# Editing a minibinder against a Vibrio helix-turn-helix protein

The target is a helix-turn-helix type 11 domain-containing protein from Vibrio, possibly just one domain of it. Its binding site spans helices, strands and adjoining loops.

Target sequence: MQNKTRSGIANYKRLYLLSLIDSGVNTVPLLEAKTGMGRRTIQALIKSLVDLDVELNRVGSDRTGWYEITSWGFISKEYIQINLQHIKGVL

The starting minibinder has 69 residues and three helices: QNYSRKEKEAAIRRQAEKNLRSGRFSPEEAERYIDLGIRYLEIVDAGEIDEEELRATIEELFELIDAHQ

Modelled complex:
Amino acid sequence: MQNKTRSGIANYKRLYLLSLIDSGVNTVPLLEAKTGMGRRTIQALIKSLVDLDVELNRVGSDRTGWYEITSWGFISKEYIQINLQHIKGVL
Amino acid sequence: QNYSRKEKEAAIRRQAEKNLRSGRFSPEEAERYIDLGIRYLEIVDAGEIDEEELRATIEELFELIDAHQ
């Protein structure tokens, strides 16, 4: 699926960020270093995860805090794990 | 608002334990993750950040995490 809409690309970014947080890349600076995305983009995508019933706990401040996934909502962790290379390829 | 150093270290240990329980880390990898996480905290909490040490620590952390993906 090479020609995703802008909304579809944003969904794949959310899935990728979730995979990274789950693996231990779980602060905004680490996510910036891993993805090349800017801080405001990362924070907006994380904030939007509530729309998928995803819940995160944050330890620390808005800029330097650690994220922990406490609920996956209706996101399939298995789908992300099986399709990680595809998800990364779309981005 | 500002978490203590102990609370940040506890979060690092919780993540390592989660990865150990899920099979993502061996016990040795979980211990290494904790060591790298604490080193990361020491670097970023310093008054003057050593950017070369930070980059090296982040690269080691990513290598550890990427070993199973």

Every structure and binding effect here comes from computation, with nothing measured. Each candidate edits the baseline, the best binder so far, and is compared with it.

## E7V

Bottom line on E7V: much poorer predicted binding. The binder's Glu7, in helix 1, only grazes target Val59, yet valine leaves no reliable pose. So light a contact cannot explain this, though valine's low helix propensity might.

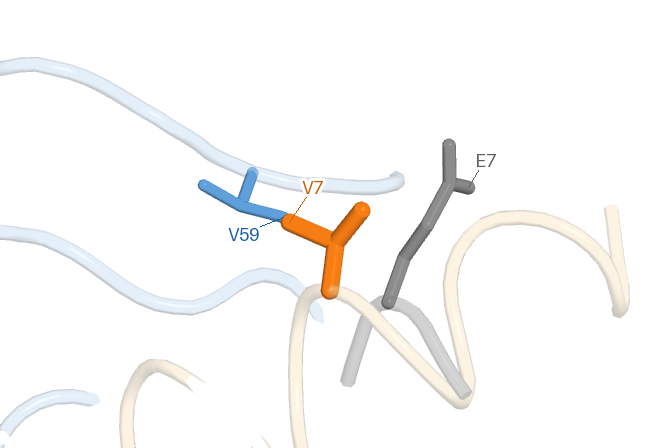
E7V beside target Val59, with the old side chain gray, the new one orange and the target blue. Here and below, any dashes link polar atoms that lie close in one sampled model; a bond that most other predictions lack is treated as absent in the text.

## I38L, E53K and H68T

The combined I38L, E53K and H68T change hurts predicted binding. The binder's Ile38 (helix 2), Glu53 and His68 (helix 3) have no lasting hold on the target, so contacts do not explain why the pose becomes uncertain.

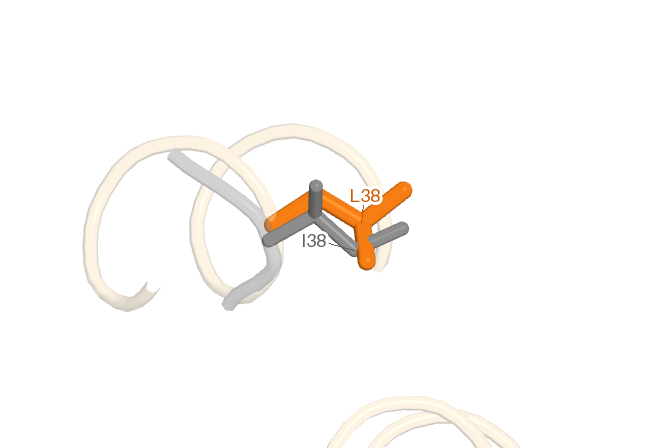
I38L, with no target residue near enough to draw.

## Q15M, Y33K and D66E

The model says Q15M, Y33K and D66E greatly weaken the interface. In the baseline, binder Gln15 and Tyr33 hydrogen-bond to the target backbone at Asp22 and Gly24 respectively, while binder Asp66 pairs with target Lys34. Methionine lacks glutamine's amide, but with three edits and no credible pose, the cause stays open.

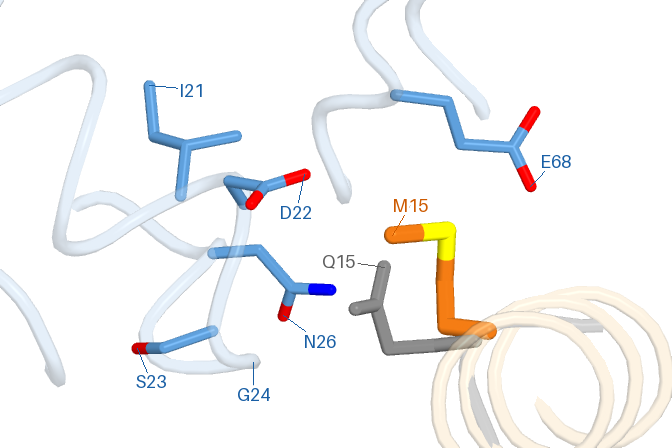
Q15M overlaid on the baseline pose, near target Asp22 and Gly24.

## Q15S

Bottom line on Q15S: far poorer predicted binding, with no dependable pose. From helix 1, the binder's Gln15 bonds to target Asp22's backbone and rests against target Gly24. Serine is polar too, but probably too short to do both.

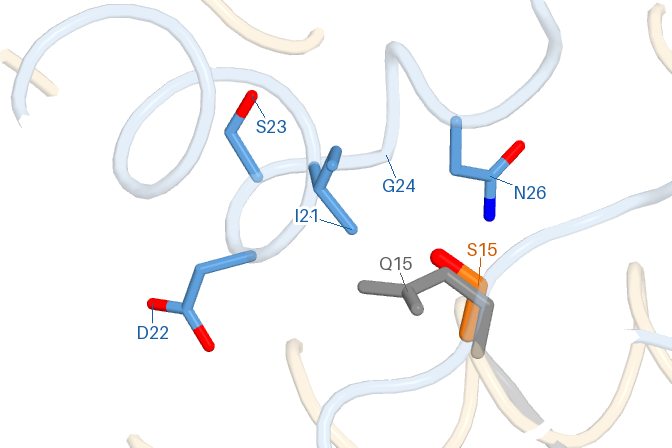
Q15S superimposed on the baseline pose, beside target Asp22, Ser23 and Gly24.

## K8E, A11R and L61P

The K8E, A11R and L61P change badly hurts predicted binding. The binder's Lys8, Ala11 and Leu61 originally touch target Trp66 (faintly), Val59 and Leu30 respectively. Charge reversal, crowding or proline disrupting helix 3 could each leave the pose unresolved, as it is here.

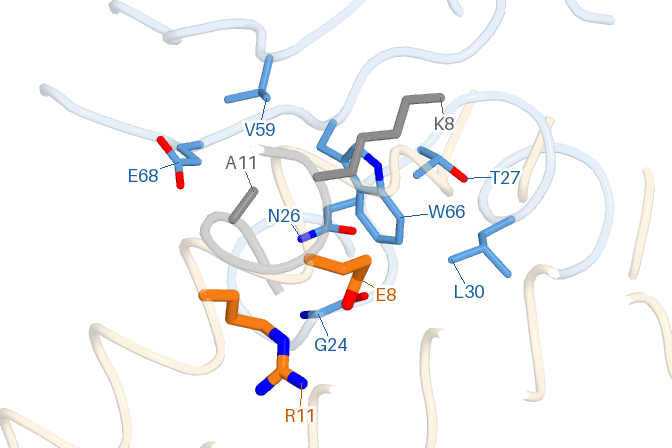
A11R and K8E overlaid on the baseline pose, near target Val59 and Trp66.

## Y3G, E7V and N19V

The model says Y3G, E7V and N19V severely weaken the interface, and it finds no convincing pose. The edits remove hydrogen-bonding side chains from binder Tyr3 and Asn19, which reach the target backbone at Arg58 and Ser23. E7V is already costly alone, so the others' share is unknown.

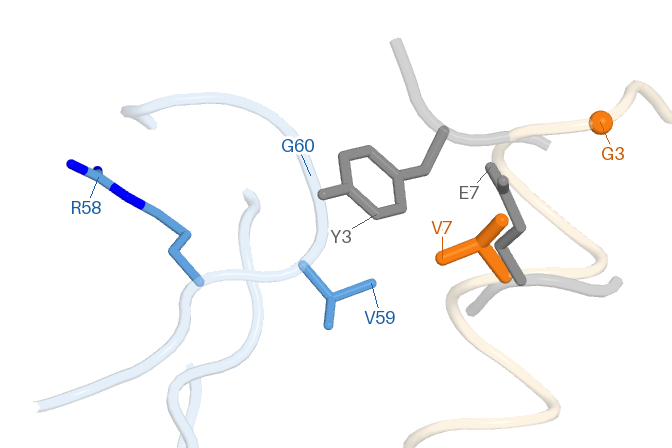
Y3G and E7V placed on the baseline pose, beside target Arg58, Val59 and Gly60.

## I65P

Bottom line on I65P: much poorer predicted binding, and an uncertain pose. The binder's Ile65, late in helix 3, covers target Ser23, Gly24 and Val25. Proline offers less reach and may also distort the helix.

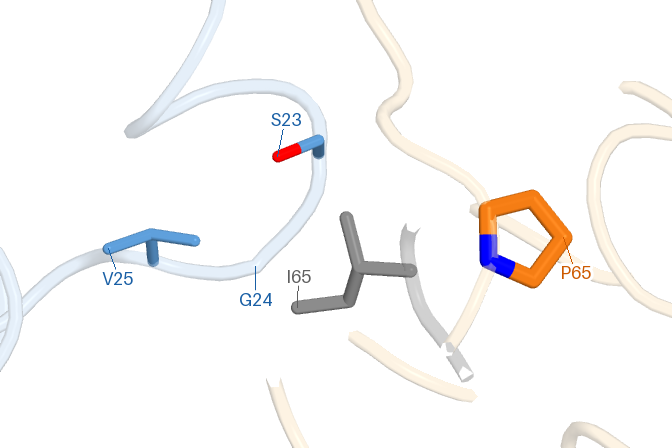
I65P overlaid on the baseline pose, against target Ser23, Gly24 and Val25.

## I65V

The I65V change sharply hurts predicted binding. Valine is just one carbon smaller, yet no trustworthy pose remains. Together with proline, this suggests the target's Ser23 to Val25 stretch needs isoleucine's full reach.

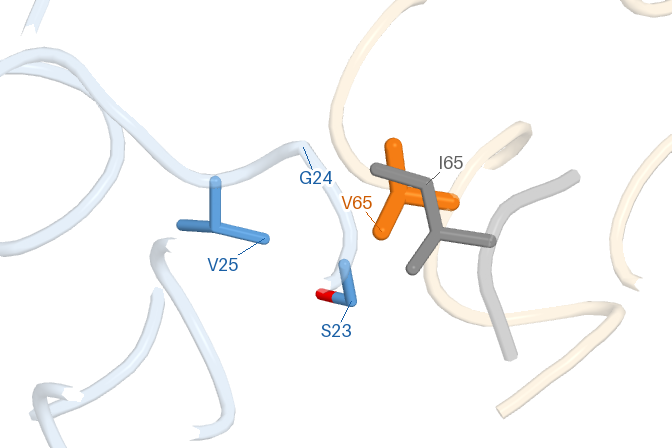
I65V next to target Ser23, Gly24 and Val25.

## K8V, A11Y and Y40H

The model says K8V, A11Y and Y40H greatly weaken the interface, leaving placement in doubt. The binder's small Ala11 fits against target Val59, where tyrosine may crowd. Histidine offers less nonpolar surface than binder Tyr40, which lies on target Leu30 and Trp66. Neither effect is separable from K8V.

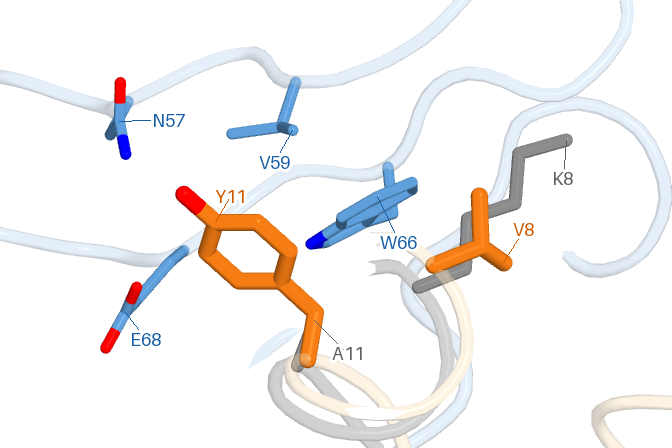
A11Y and K8V near target Val59 and Trp66.

## Y3L, Q15K and F62Q

Bottom line on Y3L, Q15K and F62Q: far poorer predicted binding, without a reliable pose. The binder's Phe62 nestles among target Val25, Leu30, Ala33 and Lys34, a largely nonpolar patch that probably suits glutamine poorly. The backbone bonds made by binder Tyr3 and Gln15 are also at stake.

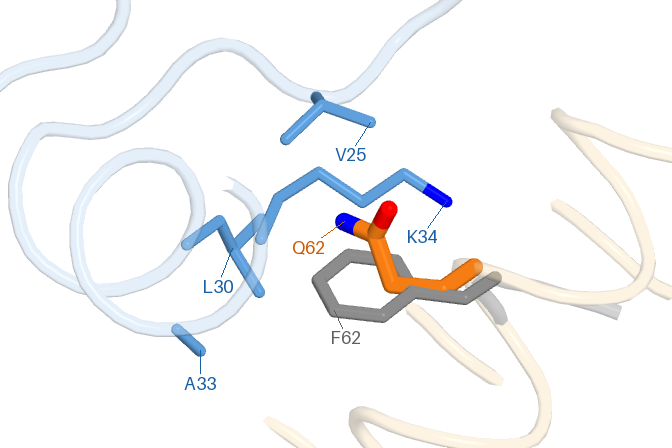
F62Q superimposed on the baseline pose, among target Val25, Leu30, Ala33 and Lys34.

## K8W, R14N and Q15S

The K8W, R14N and Q15S change badly hurts predicted binding, and no clear pose emerges. Asparagine cannot reproduce binder Arg14's salt bridge to target Glu68, and tryptophan adds bulk near target Trp66. Q15S alone could account for the drop, however.

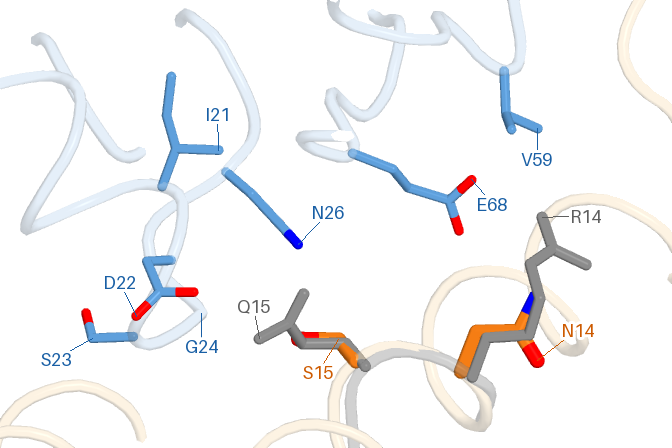
Q15S and R14N overlaid on the baseline pose, near target Asp22 and Glu68.

## N2S, Y40M and L41I

The model says N2S, Y40M and L41I severely weaken the interface. The binder's Asn2 has no stable target contact, but its Tyr40 and Leu41, in helix 2, both press on target Trp66. Their replacements are hydrophobic, so shape may matter, though the pose is too uncertain to tell.

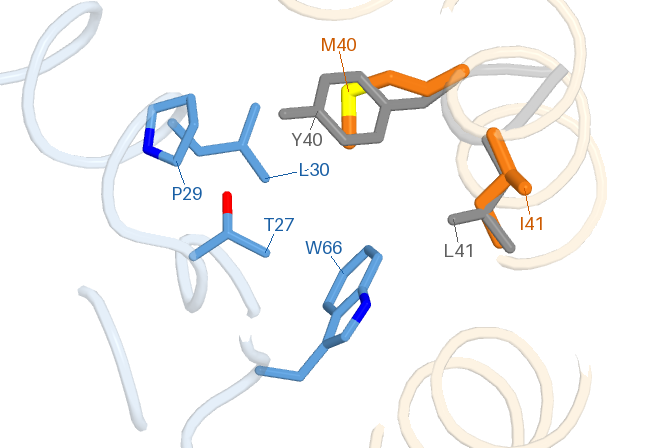
Y40M and L41I placed on the baseline pose, beside target Leu30 and Trp66.

## K8W, R24H and Y40S

Bottom line on K8W, R24H and Y40S: much poorer predicted binding, with no settled pose. Mostly neutral histidine is a weak substitute for binder Arg24, a loop residue paired with target Asp22. Serine removes the ring covering target Leu30 and Trp66. Either could contribute, as could the bulky tryptophan.

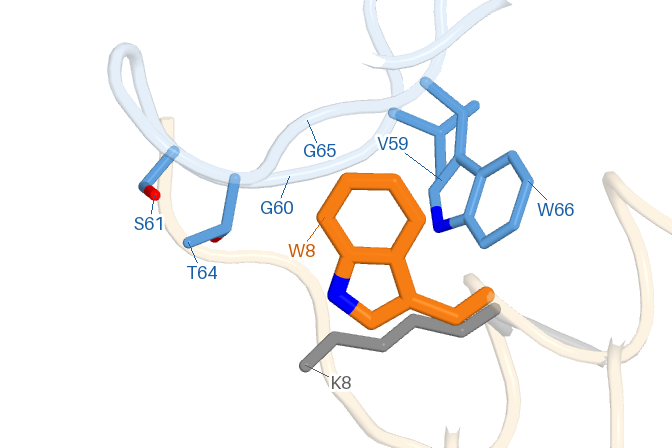
K8W overlaid on the baseline pose, near target Val59 and Trp66.

## E7D, K8A and E59R

The E7D, K8A and E59R change greatly helps predicted binding, and this candidate becomes the baseline. The binder's Asp7 grazes target Val59 as glutamate did, and Ala8 brushes target Val59 rather than Trp66. Binder position 59, in helix 3, still has no consistent target contact. Elsewhere, binder Lys18 gains a hydrogen bond to target Asp22's backbone. These modest differences hardly explain so large a gain, and no single edit can take the credit.

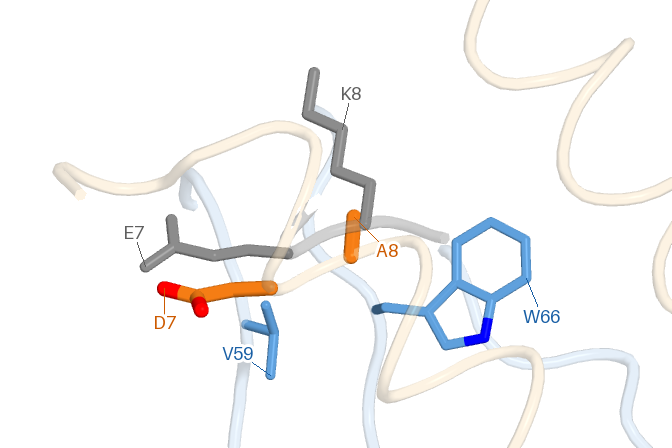
K8A and E7D beside target Val59 and Trp66.

## A8K

The model says A8K strengthens the interface, so it is carried forward. Where alanine only skimmed target Val59, the restored binder Lys8 lies against target Trp66, plausibly using its long hydrocarbon stem to cover the ring. Binder Tyr3 also regains its bond to target Arg58's backbone and its contact with target Val59. The reversal points to E7D, E59R or both as the source of the previous gain.

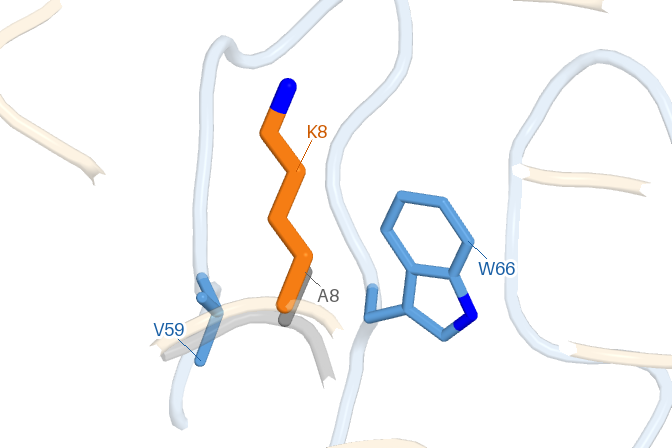
A8K next to target Val59 and Trp66.

## N19D

Bottom line on N19D: far poorer predicted binding, with no credible pose. The binder's Asn19, in helix 1, hydrogen-bonds to target Ser23's backbone. Aspartate is similar in shape but cannot donate a side-chain hydrogen bond, and target Asp22 may repel its charge.

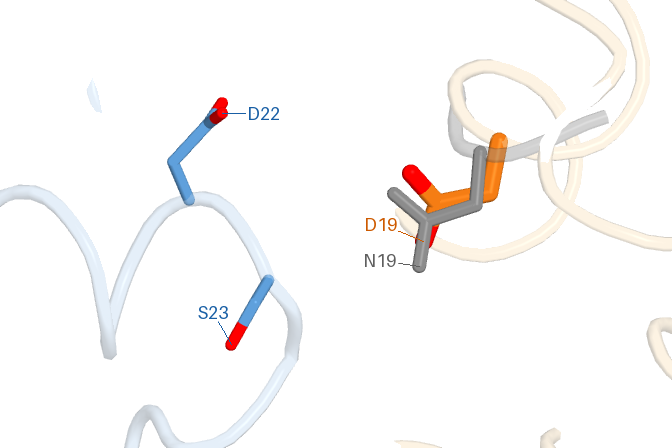
N19D beside target Asp22 and Ser23.

## Y3H, K8E and Q15K

The Y3H, K8E and Q15K change sharply hurts predicted binding, leaving the pose unresolved. It replaces the binder's Tyr3 on target Arg58 to Gly60, its Lys8 on target Trp66 and its Gln15 at target Asp22. A positive charge near Asp22 does not rescue this combination, and no individual culprit is identifiable.

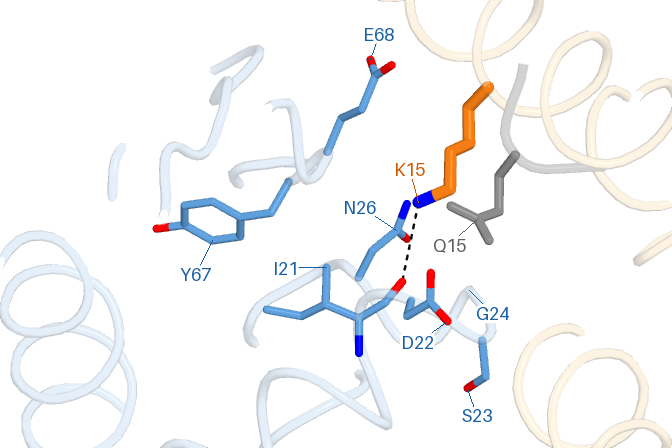
Q15K near target Asp22, Gly24 and Glu68.

## Y3N, D7I and Y40W

The model says Y3N, D7I and Y40W greatly weaken the interface, and the binder shifts. In this baseline, binder Tyr40 hydrogen-bonds to target Thr27 and covers target Leu30 and Trp66, whereas Trp40 meets target Tyr79 instead. Binder Asn3 and Ile7 find no lasting partners, binder Ala11 leaves target Val59, and binder Ile12 and Leu41 leave target Trp66. The larger ring may not fit the original site, but the other edits could also drive the move.

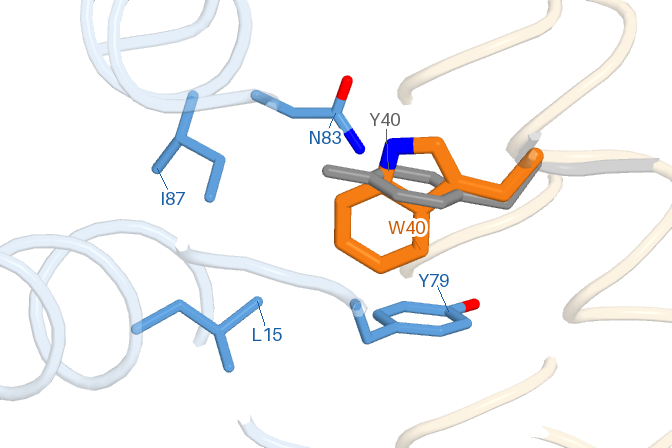
Y40W with the old binder laid onto the new pose, near target Leu15, Tyr79, Asn83 and Ile87.

## Y33H

Bottom line on Y33H: much poorer predicted binding, and no dependable pose. From helix 2, the binder's Tyr33 rests on target Gly24 and hydrogen-bonds to its backbone. Histidine can form such bonds, but its shorter reach probably falls short here.

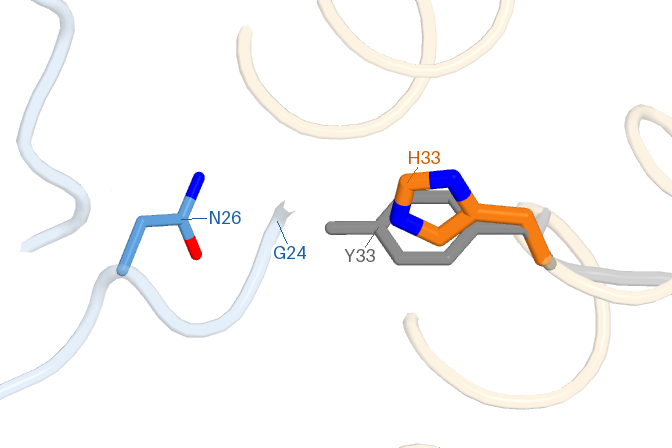
Y33H overlaid on the baseline pose, beside target Gly24 and Asn26.

## What the predictions favor

The best design is the A8K candidate, which differs from the start only by E7D and E59R. Its modelled interface is confident, and it is predicted to bind far better than the starting design.

Final sequence: QNYSRKDKEAAIRRQAEKNLRSGRFSPEEAERYIDLGIRYLEIVDAGEIDEEELRATIRELFELIDAHQ

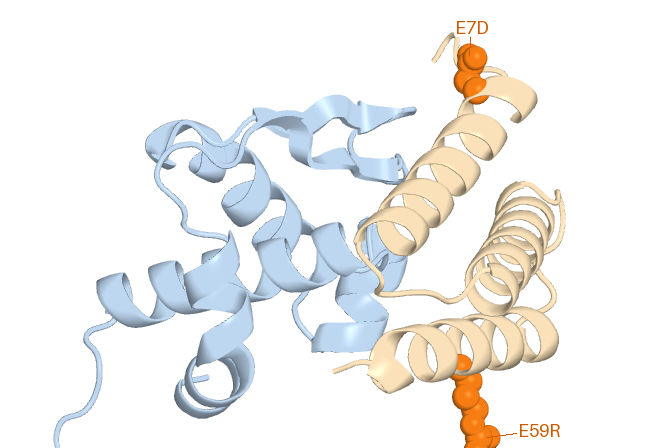
The final complex, with the target pale blue, the binder pale orange and side chains that differ from the start as orange spheres.

The predictions favor precisely sized side chains around the target's Asp22 to Val25 stretch. The clearest evidence comes from single edits: the binder does better with a long amide at 15, a neutral amide at 19, tyrosine at 33 and isoleucine at 65. At position 8, lysine against target Trp66 beats alanine.

Other preferences rest on modelled contacts and combined edits. The binder's Ile12, Tyr40, Leu41, Ile58 and Phe62 supply nonpolar surface for the target's Trp66 and Leu30 patches, while its aromatic Tyr3 and small Ala11 fit target Val59. Binder Lys18 and Arg24 pair with target Asp22, binder Arg14 with target Glu68, and binder Asp66 with target Lys34.

The predictions also favor keeping binder Asp7 and Arg59 together, although contacts do not explain their benefit. They argue against shortening the side chains that meet the target's Gly24 loop, and against an acid at binder position 19, valine at 7 or proline in helix 3.